The target is a bacterial cytidyltransferase-related enzyme.

Target sequence: MTTAITFGAFDLLHYGHLRLLARMAEMASHVIVGLATDEVIMACGKAAPFYRFEIRQEMLLHTCYVNQVLRHGSAIDGGGRVKIIQEKIDFVQSHQVNLVVMGSDWRGEYDFLKPYCDVCYLERTPDISTTKIKQQLSGAVMAD

Starting nanobody, numbered sequentially along the chain: EVQLVESGGGLVQAGGSLRLSCVASGIAVSELAMAWYRQPPGNERDWVATIVGSIIAYADSVKGRFTVSRDNAKNTLYLQMNSLEPEDTATYYCWDFFLRIWGQGTLVTVSS

Backbone model:
């Protein structure tokens, strides 16, 4: 059994997300998403996600690509930054992950996991992002 | 307002040693998940070493020659580089994983 993991918010799930997940499913028989909690997303200075964790999890599990979702970042405290990074290592070790897959905009930033497994960066789908979707929807409302 | 400043680079002969420093401001170094990267001339940045809590990891190319450490009192991360070779020539950067910030870098040149 080959296990792969990716990390992210996966908010407003779109075809760019699905293409990444489809690529992971071609590379591994078990696909895990380390899904950032609402709290982790906001602690990084971002706006609250459009969909709450439970909804984002539900949407991912209804794809034909994702076999497992792990709650990533639930233990934020005074050492939250260190614990968030340590949790990625813990997930890779405890779930016997063979491969970490990230989009190319993260290139190099997950290399600290190389002592534990392979790390791969995949080219992102151009012209799609949650931010762009939100902007287009706001523009359409204003046009009315 | 978090800043990372590298220092300690310079010219050294092959087989020599250098100690790089990364001074953090705006946050305690004990709260950071830190790594060292290096960028050889004309190449992409390569991961060198990581220190996260009690976990320390090294790239195979530097294992046994480089040592990372932390001094909380001076709010500083160190990279001790021993048995230097010309292939270690690069600009060295410290990096914080959570904030995704880089320092300005410090140049290390290893001559034969």
């Amino acid at each position: 059994m080959t296990t792969a993991i990716t990390f992210g918010a996966f908010d407003l799930l779109h075809y760019g997300h699905l293409r990444l997940l489809a690529r992971m499913a071609e590379m591994a028989s078990h696909v895990i998403v380390g899904l950032a909690t609402d709290e982790v997303i906001m602690a990084c200075g971002k706006a609250a996600p459009f969909y709450r964790f439970e909804i984002r999890q539900e949407m991912l599990l209804h794809t034909c690509y994702v076999n497992q979702v792990l709650r990533h970042g639930s233990a934020i405290d005074g050492g939250g930054r260190v614990k968030i990074i340590q949790e990625k290592i813990d997930f890779v070790q405890s779930h016997q992950v063979n491969l970490v897959v990230m989009g190319s905009d993260w290139r190099g930033e997950y290399d600290f996991l190389k002592p534990y497994c392979d790390v791969c960066y995949l080219e992102r789908t151009p012209d799609i992002s949650t931010t762009k979707i939100k902007q287009q929807l706001s523009g359409a409302v204003m046009a009315d | 307002e978090v800043q990372l400043v590298e220092s300690g680079g310079g010219l050294v002969q092959a087989g020599g040693s250098l100690r790089l420093s990364c001074v953090a401001s705006g946050i305690a170094v004990s709260e950071l998940a830190m790594a060292w990267y290096r960028q050889p001339p004309g190449n992409e940045r390569d991961w060198v070493a990581t220190i996260v809590g009690s976990i320390i990891a090294y790239a195979d190319s530097v294992k046994g020659r480089f040592t990372v450490s932390r001094d909380n009192a001076k709010n500083t991360l160190y990279l001790q580089m021993n048995s230097l070779e010309p292939e270690d020539t690069a600009t060295y950067y410290c990096w914080d994983f959570f904030l995704r910030i880089w320092g300005q870098g410090t140049l290390v040149t290893v001559s034969s």

All structures and binding outcomes here come from computation, and none has been measured.

## Candidate 1: F98 and L99

The replacements F98->G and L99->V, both in the binder's CDR3, give a candidate predicted to bind worse than the starting design. F98 rests against the target's C44, R81 and I84, whereas glycine only grazes R81. Position 99 brushes R81 either way, and binder A33 loses touch with target I85. The missing ring is a likely cause, though the two replacements are not separated.

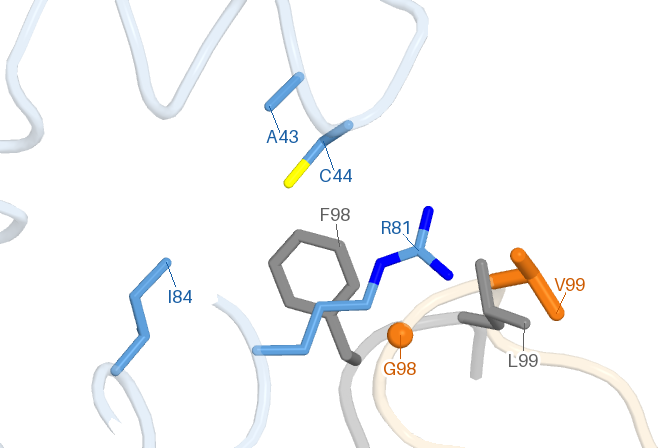
F98->G and L99->V near target C44, R81 and I84, with old side chains gray, new ones orange and target residues blue. Each close-up shows one of several predicted models, with close polar atoms joined by dashes; the discussion ignores those that don't recur across predictions.

## Candidate 2: F97

With F97->P in CDR3, predicted binding is about the same, so the start remains the running best. Proline keeps the contact with target I85 but gives up F112. New contacts may compensate, including a salt bridge from binder D96 to target R81 and a hydrogen bond from binder R100 to the backbone of target D105.

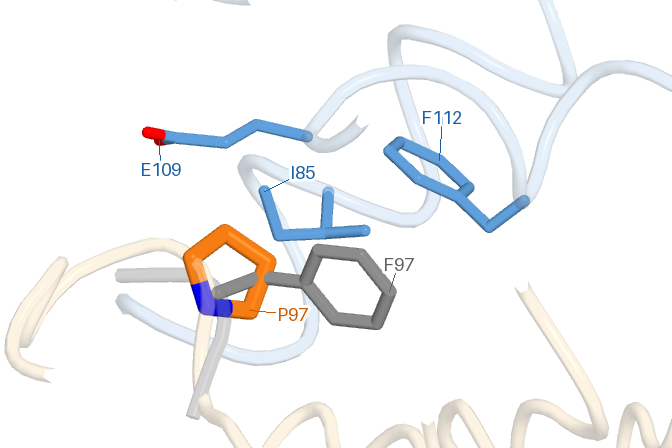
F97->P beside target I85, E109 and F112.

## Candidate 3: R100

R100->H in CDR3 is predicted to bind more weakly. Arginine lies against the target's W106 and forms a salt bridge with E109. Histidine still meets W106 but offers E109 only a hydrogen bond. Being shorter and mostly uncharged, it is probably a poorer partner for the carboxylate.

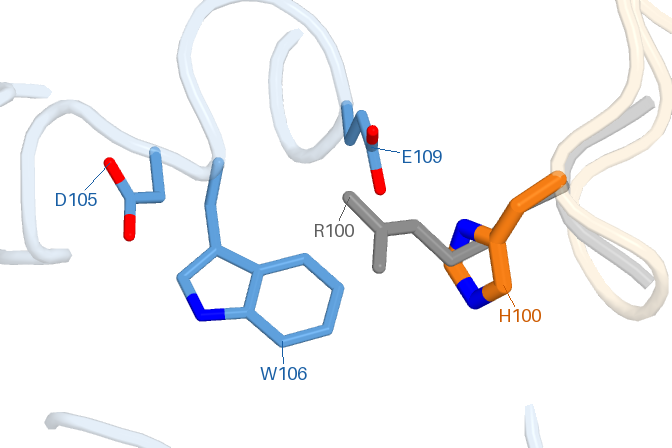
R100->H with target D105, W106 and E109.

## Candidate 4: L99

The L99->N candidate is inferior by the score. Both leucine and asparagine make only glancing contact with target R81, so the contacts do not explain the decline.

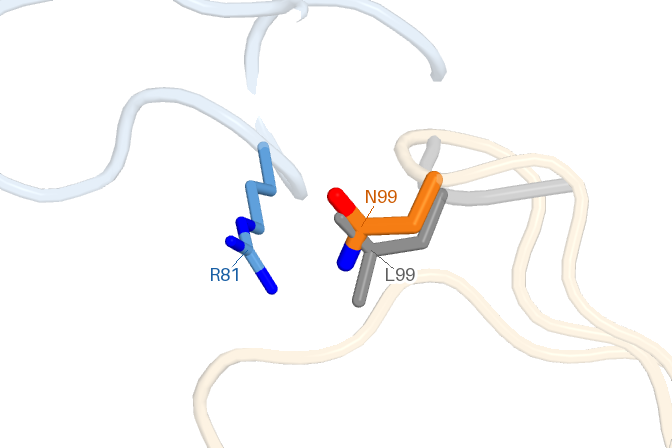
L99->N next to target R81.

## Candidate 5: F98

After F98->H, the nanobody is predicted to bind worse. Histidine stays against target R81 but loses C44 and I84. This suggests that a ring alone is not enough, and that a smaller, more polar one covers this hydrophobic patch poorly.

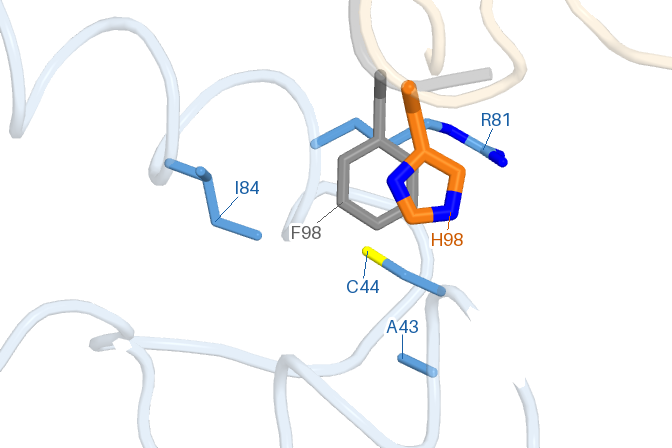
F98->H among target A43, C44, R81 and I84.

## Candidate 6: E31 and F98

Combining E31->M in CDR1 with F98->Q gives a candidate predicted to bind more weakly. E31 skims the target's G78, R81 and V82, while methionine finds no lasting contact. Glutamine, like histidine, keeps R81 but loses C44 and I84. Binder L32 gains target V82 and binder F97 gains R81, but A33 leaves I85. The uncovered patch is again a plausible, though not isolated, cause.

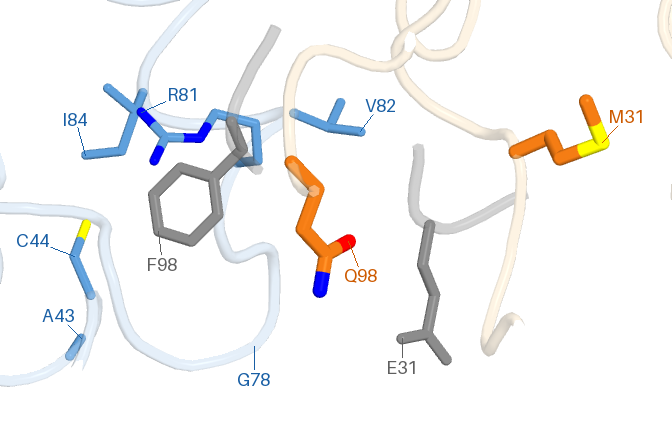
F98->Q and E31->M around target C44, R81, V82 and I84.

## Candidate 7: L99

L99->R is predicted to bind far worse. Leucine sits at the edge of target R81, and with arginine in its place the complex cannot be modelled reliably. Repulsion between neighboring positive charges is a reasonable guess.

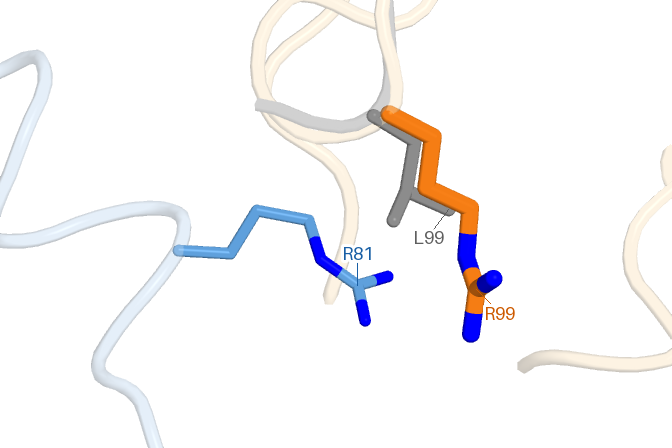
L99->R near target R81.

## Candidate 8: R100

By the score, R100->K is inferior to the running best. Lysine retains both the contact with target W106 and the salt bridge to E109, so no missing contact accounts for this. Arginine's flat guanidinium group may suit an aromatic ring and a carboxylate better than lysine's compact amine does.

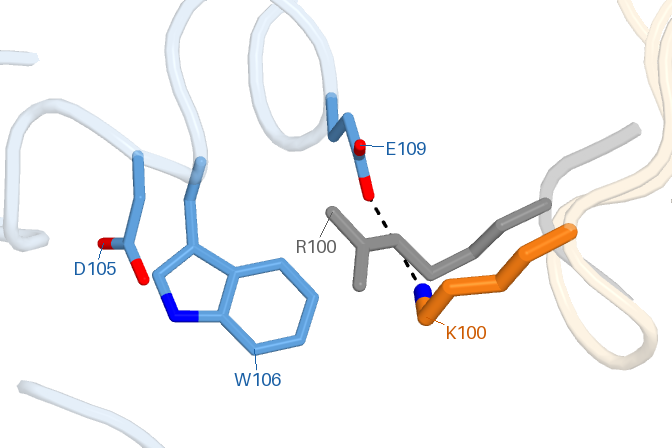
R100->K with target D105, W106 and E109.

## Candidate 9: A33

A33->W in CDR1 is predicted to bind much more weakly. Alanine's methyl group sits against I85 on a target helix, and the tryptophan candidate yields no dependable binding arrangement. There is probably too little room for so large a side chain.

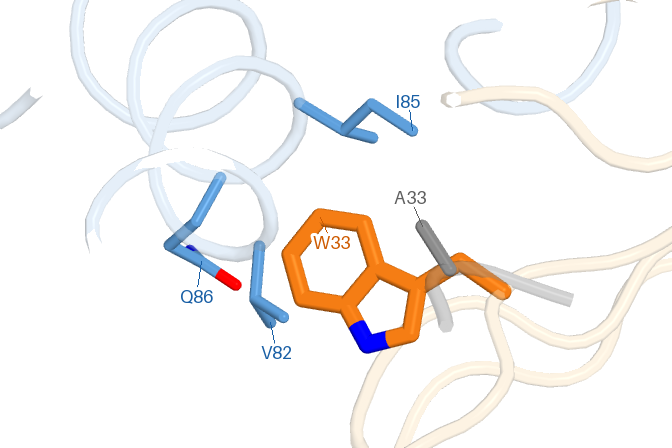
A33->W facing target V82, I85 and Q86.

## Candidate 10: V52

The CDR2 replacement V52->N is far inferior by the score. Valine nestles against the target's V82, I85 and Q86, and its backbone hydrogen-bonds to Q86. With asparagine, the nanobody's placement becomes uncertain. A polar amide is likely costly to bury against this largely hydrophobic helix face.

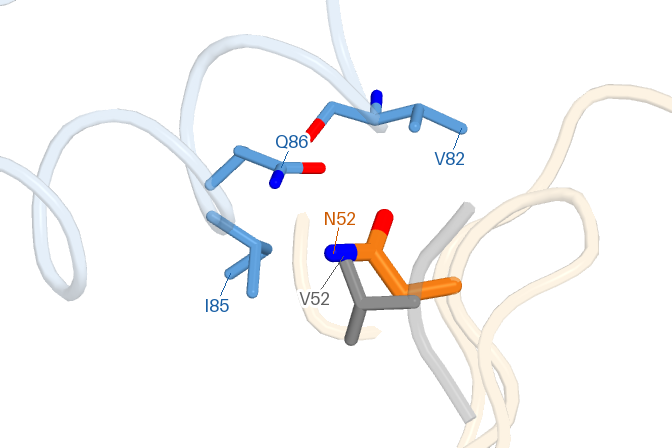
V52->N at target V82, I85 and Q86.

## Candidate 11: G53, F98, L99 and R100

G53->Y in CDR2, together with F98->L, L99->D and R100->Y, is predicted to bind far worse. No trustworthy complex emerges, so the new contacts are unknown. The candidate adds bulk near target V82 and Q86, removes the ring against C44 and I84, and discards the charge paired with E109. No single replacement can be blamed.

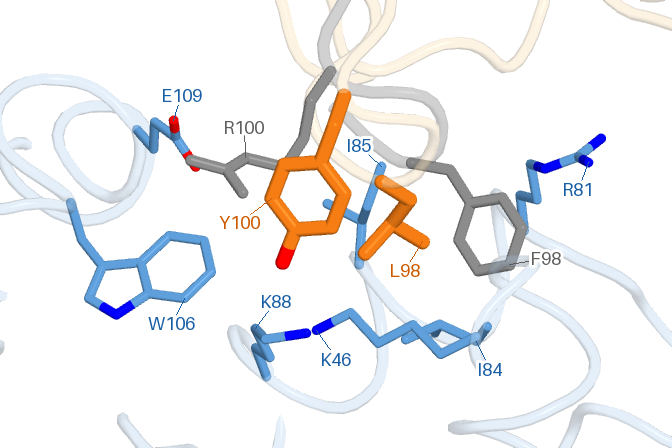
F98->L and R100->Y with target R81, I84, W106 and E109.

## Candidate 12: A33, F97, F98 and R100

With A33->D, F97->H, F98->G and R100->Q, the nanobody is predicted to bind much more weakly. Here too, the modelled complex is unreliable. Placing a charge beside hydrophobic target I85, removing the ring at 98 and neutralizing the partner of target E109 could each contribute. The starting design is still the running best.

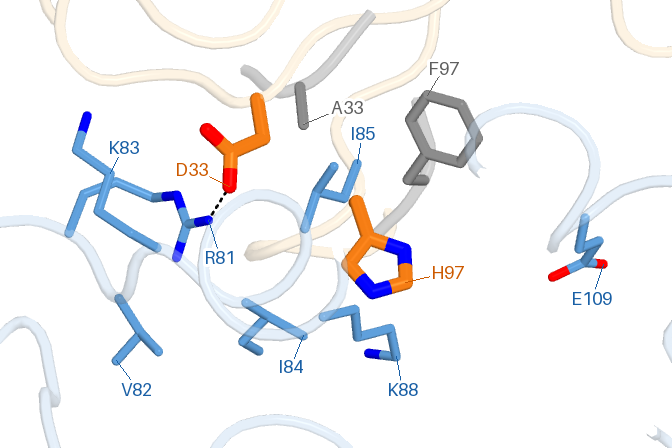
F97->H and A33->D near target V82, I85 and E109.

## Candidate 13: L99

L99->D on its own is predicted to bind more tightly and becomes the running best. Where leucine only brushes target R81, aspartate forms a salt bridge with it. Binder R100 also gains a hydrogen bond to the backbone of target D105.

Charge pairing fits the whole single-replacement series at 99: negative aspartate helps, neutral asparagine does not, and positive arginine fares worst. Candidate 11 also contains D99, which shows how a useful replacement can be hidden by its companions.

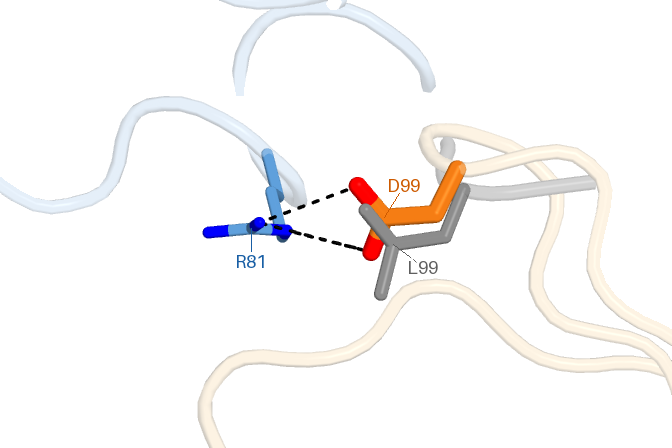
L99->D beside target R81.

## Candidate 14: G53

Adding G53->D to the D99 design leaves predicted binding essentially unchanged, and it is not carried forward. Aspartate makes fuller contact with target V82 than glycine does, while binder R100 loses its hydrogen bond to D105. Position 53 appears to tolerate this side chain without clear benefit.

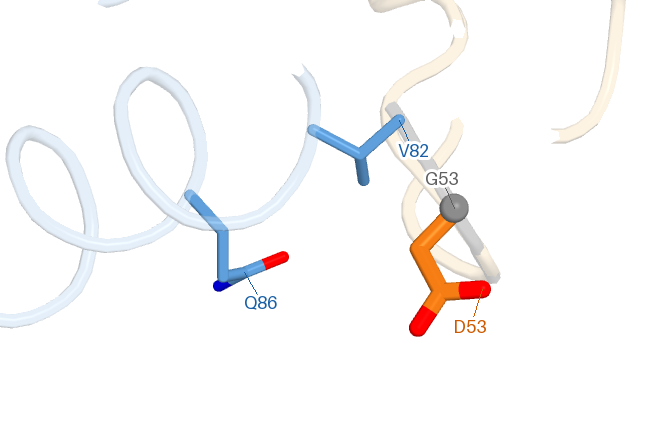
G53->D with target V82 and Q86.

## Candidate 15: I27, L32, F98 and R100

The CDR1 replacements I27->V and L32->M, joined by F98->L and R100->K, are far inferior by the score. In the running best, I27 leans on target R81, L32 skims R81 and V82, and F98 covers A43, C44, R81 and I84. The candidate has no credible docked structure to compare. Each swap looks conservative, but K100 is already unfavorable alone, and small losses may accumulate.

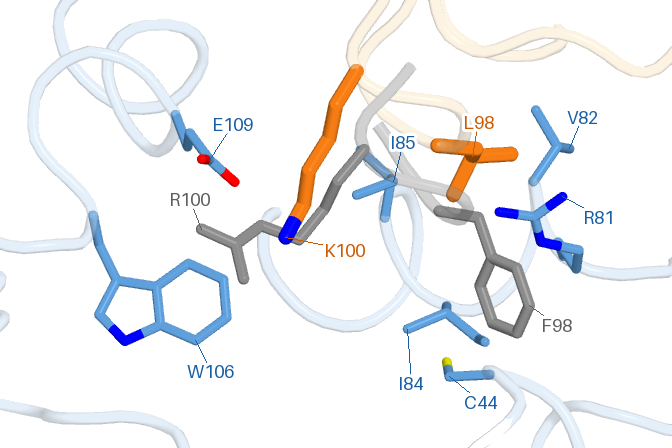
F98->L and R100->K among target C44, R81, I84, W106 and E109.

## Candidate 16: V52, G53, F97 and D99

The combination of V52->L, G53->D, F97->H and D99->L is predicted to bind better, and all four replacements pass into the new running best. L52 keeps valine's hydrophobic character and its contacts with target V82, I85 and Q86, while D53 settles against V82. H97 preserves the contacts with target I85 and F112 and adds a hydrogen bond to the backbone of E109, which phenylalanine's ring cannot make.

Restoring leucine at 99 removes its salt bridge, but binder E31 now pairs with target R81 instead. Binder S54 gains a hydrogen bond to target Q86, and binder I27 leaves R81. The improvement belongs to the set as a whole.

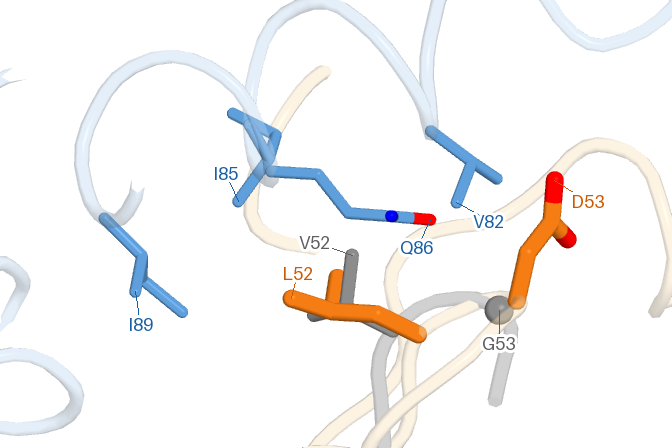
V52->L and G53->D along target V82, I85, Q86 and I89.

## Candidate 17: L52, D53, W95 and R100

A candidate carrying L52->I, D53->G, W95->L and R100->L is predicted to bind far worse than the running best. I52 keeps leucine's contacts, reaches target F112 and makes a backbone hydrogen bond to Q86, while G53 barely meets V82. In CDR3, L95 loses most of tryptophan's contact with target E109, and L100 touches W106 and E109 but cannot form a salt bridge.

The binder's E31 and S54 also lose their polar links to R81 and Q86. New packing by binder I27, I55 and W95's CDR3 neighbor F98 apparently cannot make up for these losses.

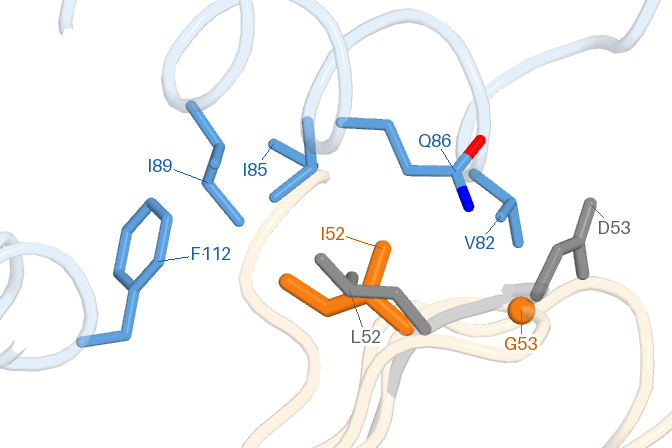
L52->I and D53->G beside target V82, I85, Q86 and F112.

## Candidate 18: M34 and F98

With M34->G in CDR1 and F98->W, the nanobody is predicted to bind more tightly, and both replacements are kept. Tryptophan retains phenylalanine's contacts with target A43, C44, R81 and I84 and extends to V40 and I85. Binder D53 shifts from target V82 to K83, S54 and I55 engage Q86 more fully, and E31 loses its salt bridge to R81.

Broader hydrophobic coverage is the likeliest explanation, consistent with the poor showing of smaller residues at 98. Position 34 has no persistent target contact before or after, but an indirect effect of glycine cannot be excluded.

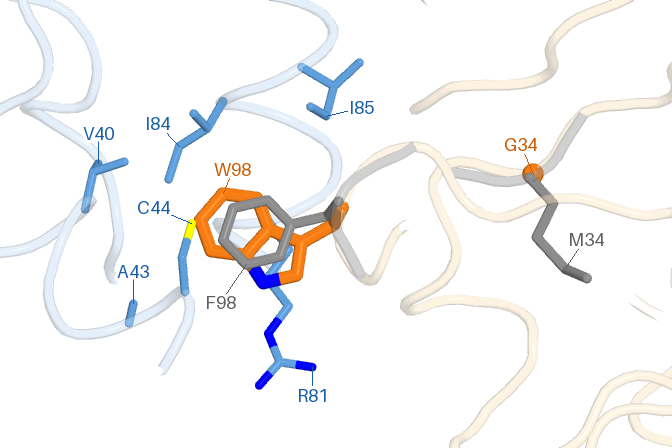
F98->W and M34->G with target V40, A43, C44, R81, I84 and I85.

## The final design and what the target favors

Candidate 18 is the best overall and is predicted to bind far better than the start, with a confidently modelled interface. It carries M34->G, V52->L, G53->D, F97->H and F98->W.

Final sequence: EVQLVESGGGLVQAGGSLRLSCVASGIAVSELAGAWYRQPPGNERDWVATILDSIIAYADSVKGRFTVSRDNAKNTLYLQMNSLEPEDTATYYCWDHWLRIWGQGTLVTVSS

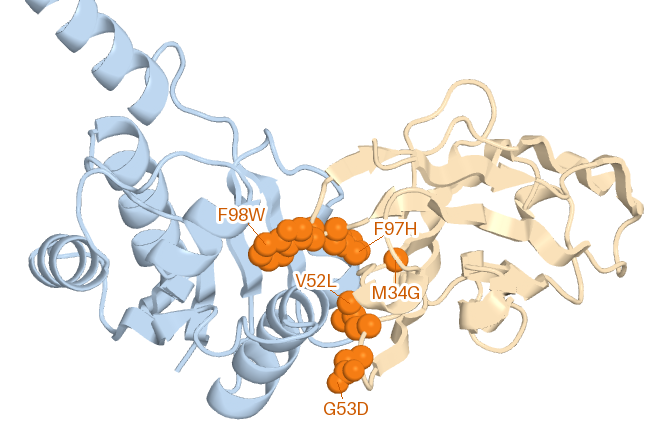
The whole final complex, with the target pale blue, the binder pale orange and side chains that differ from the start as orange spheres.

The predictions favor a large hydrophobic aromatic at binder position 98, covering the target's helical surface around C44 and I84. They favor a small residue at 33 and an aliphatic one at 52, both against target I85, with binder residues 53 to 55 hydrogen-bonding to Q86. Arginine is preferred at 100, where it meets target W106 and E109. Position 97 is more tolerant, and histidine there combines packing with a hydrogen bond to the target backbone. An acidic partner for target R81 can help, although the final design has no such salt bridge.

The binder's framework also contributes, with Y37 against target G108 and W47 against D111, F112 and P115. These remain unchanged, as do T50 against F112 and W95 against E109 in the final design. The predictions argue against bulk at 33, a polar side chain at 52, a smaller or more polar one at 98, a positive charge at 99 and giving up the arginine at 100.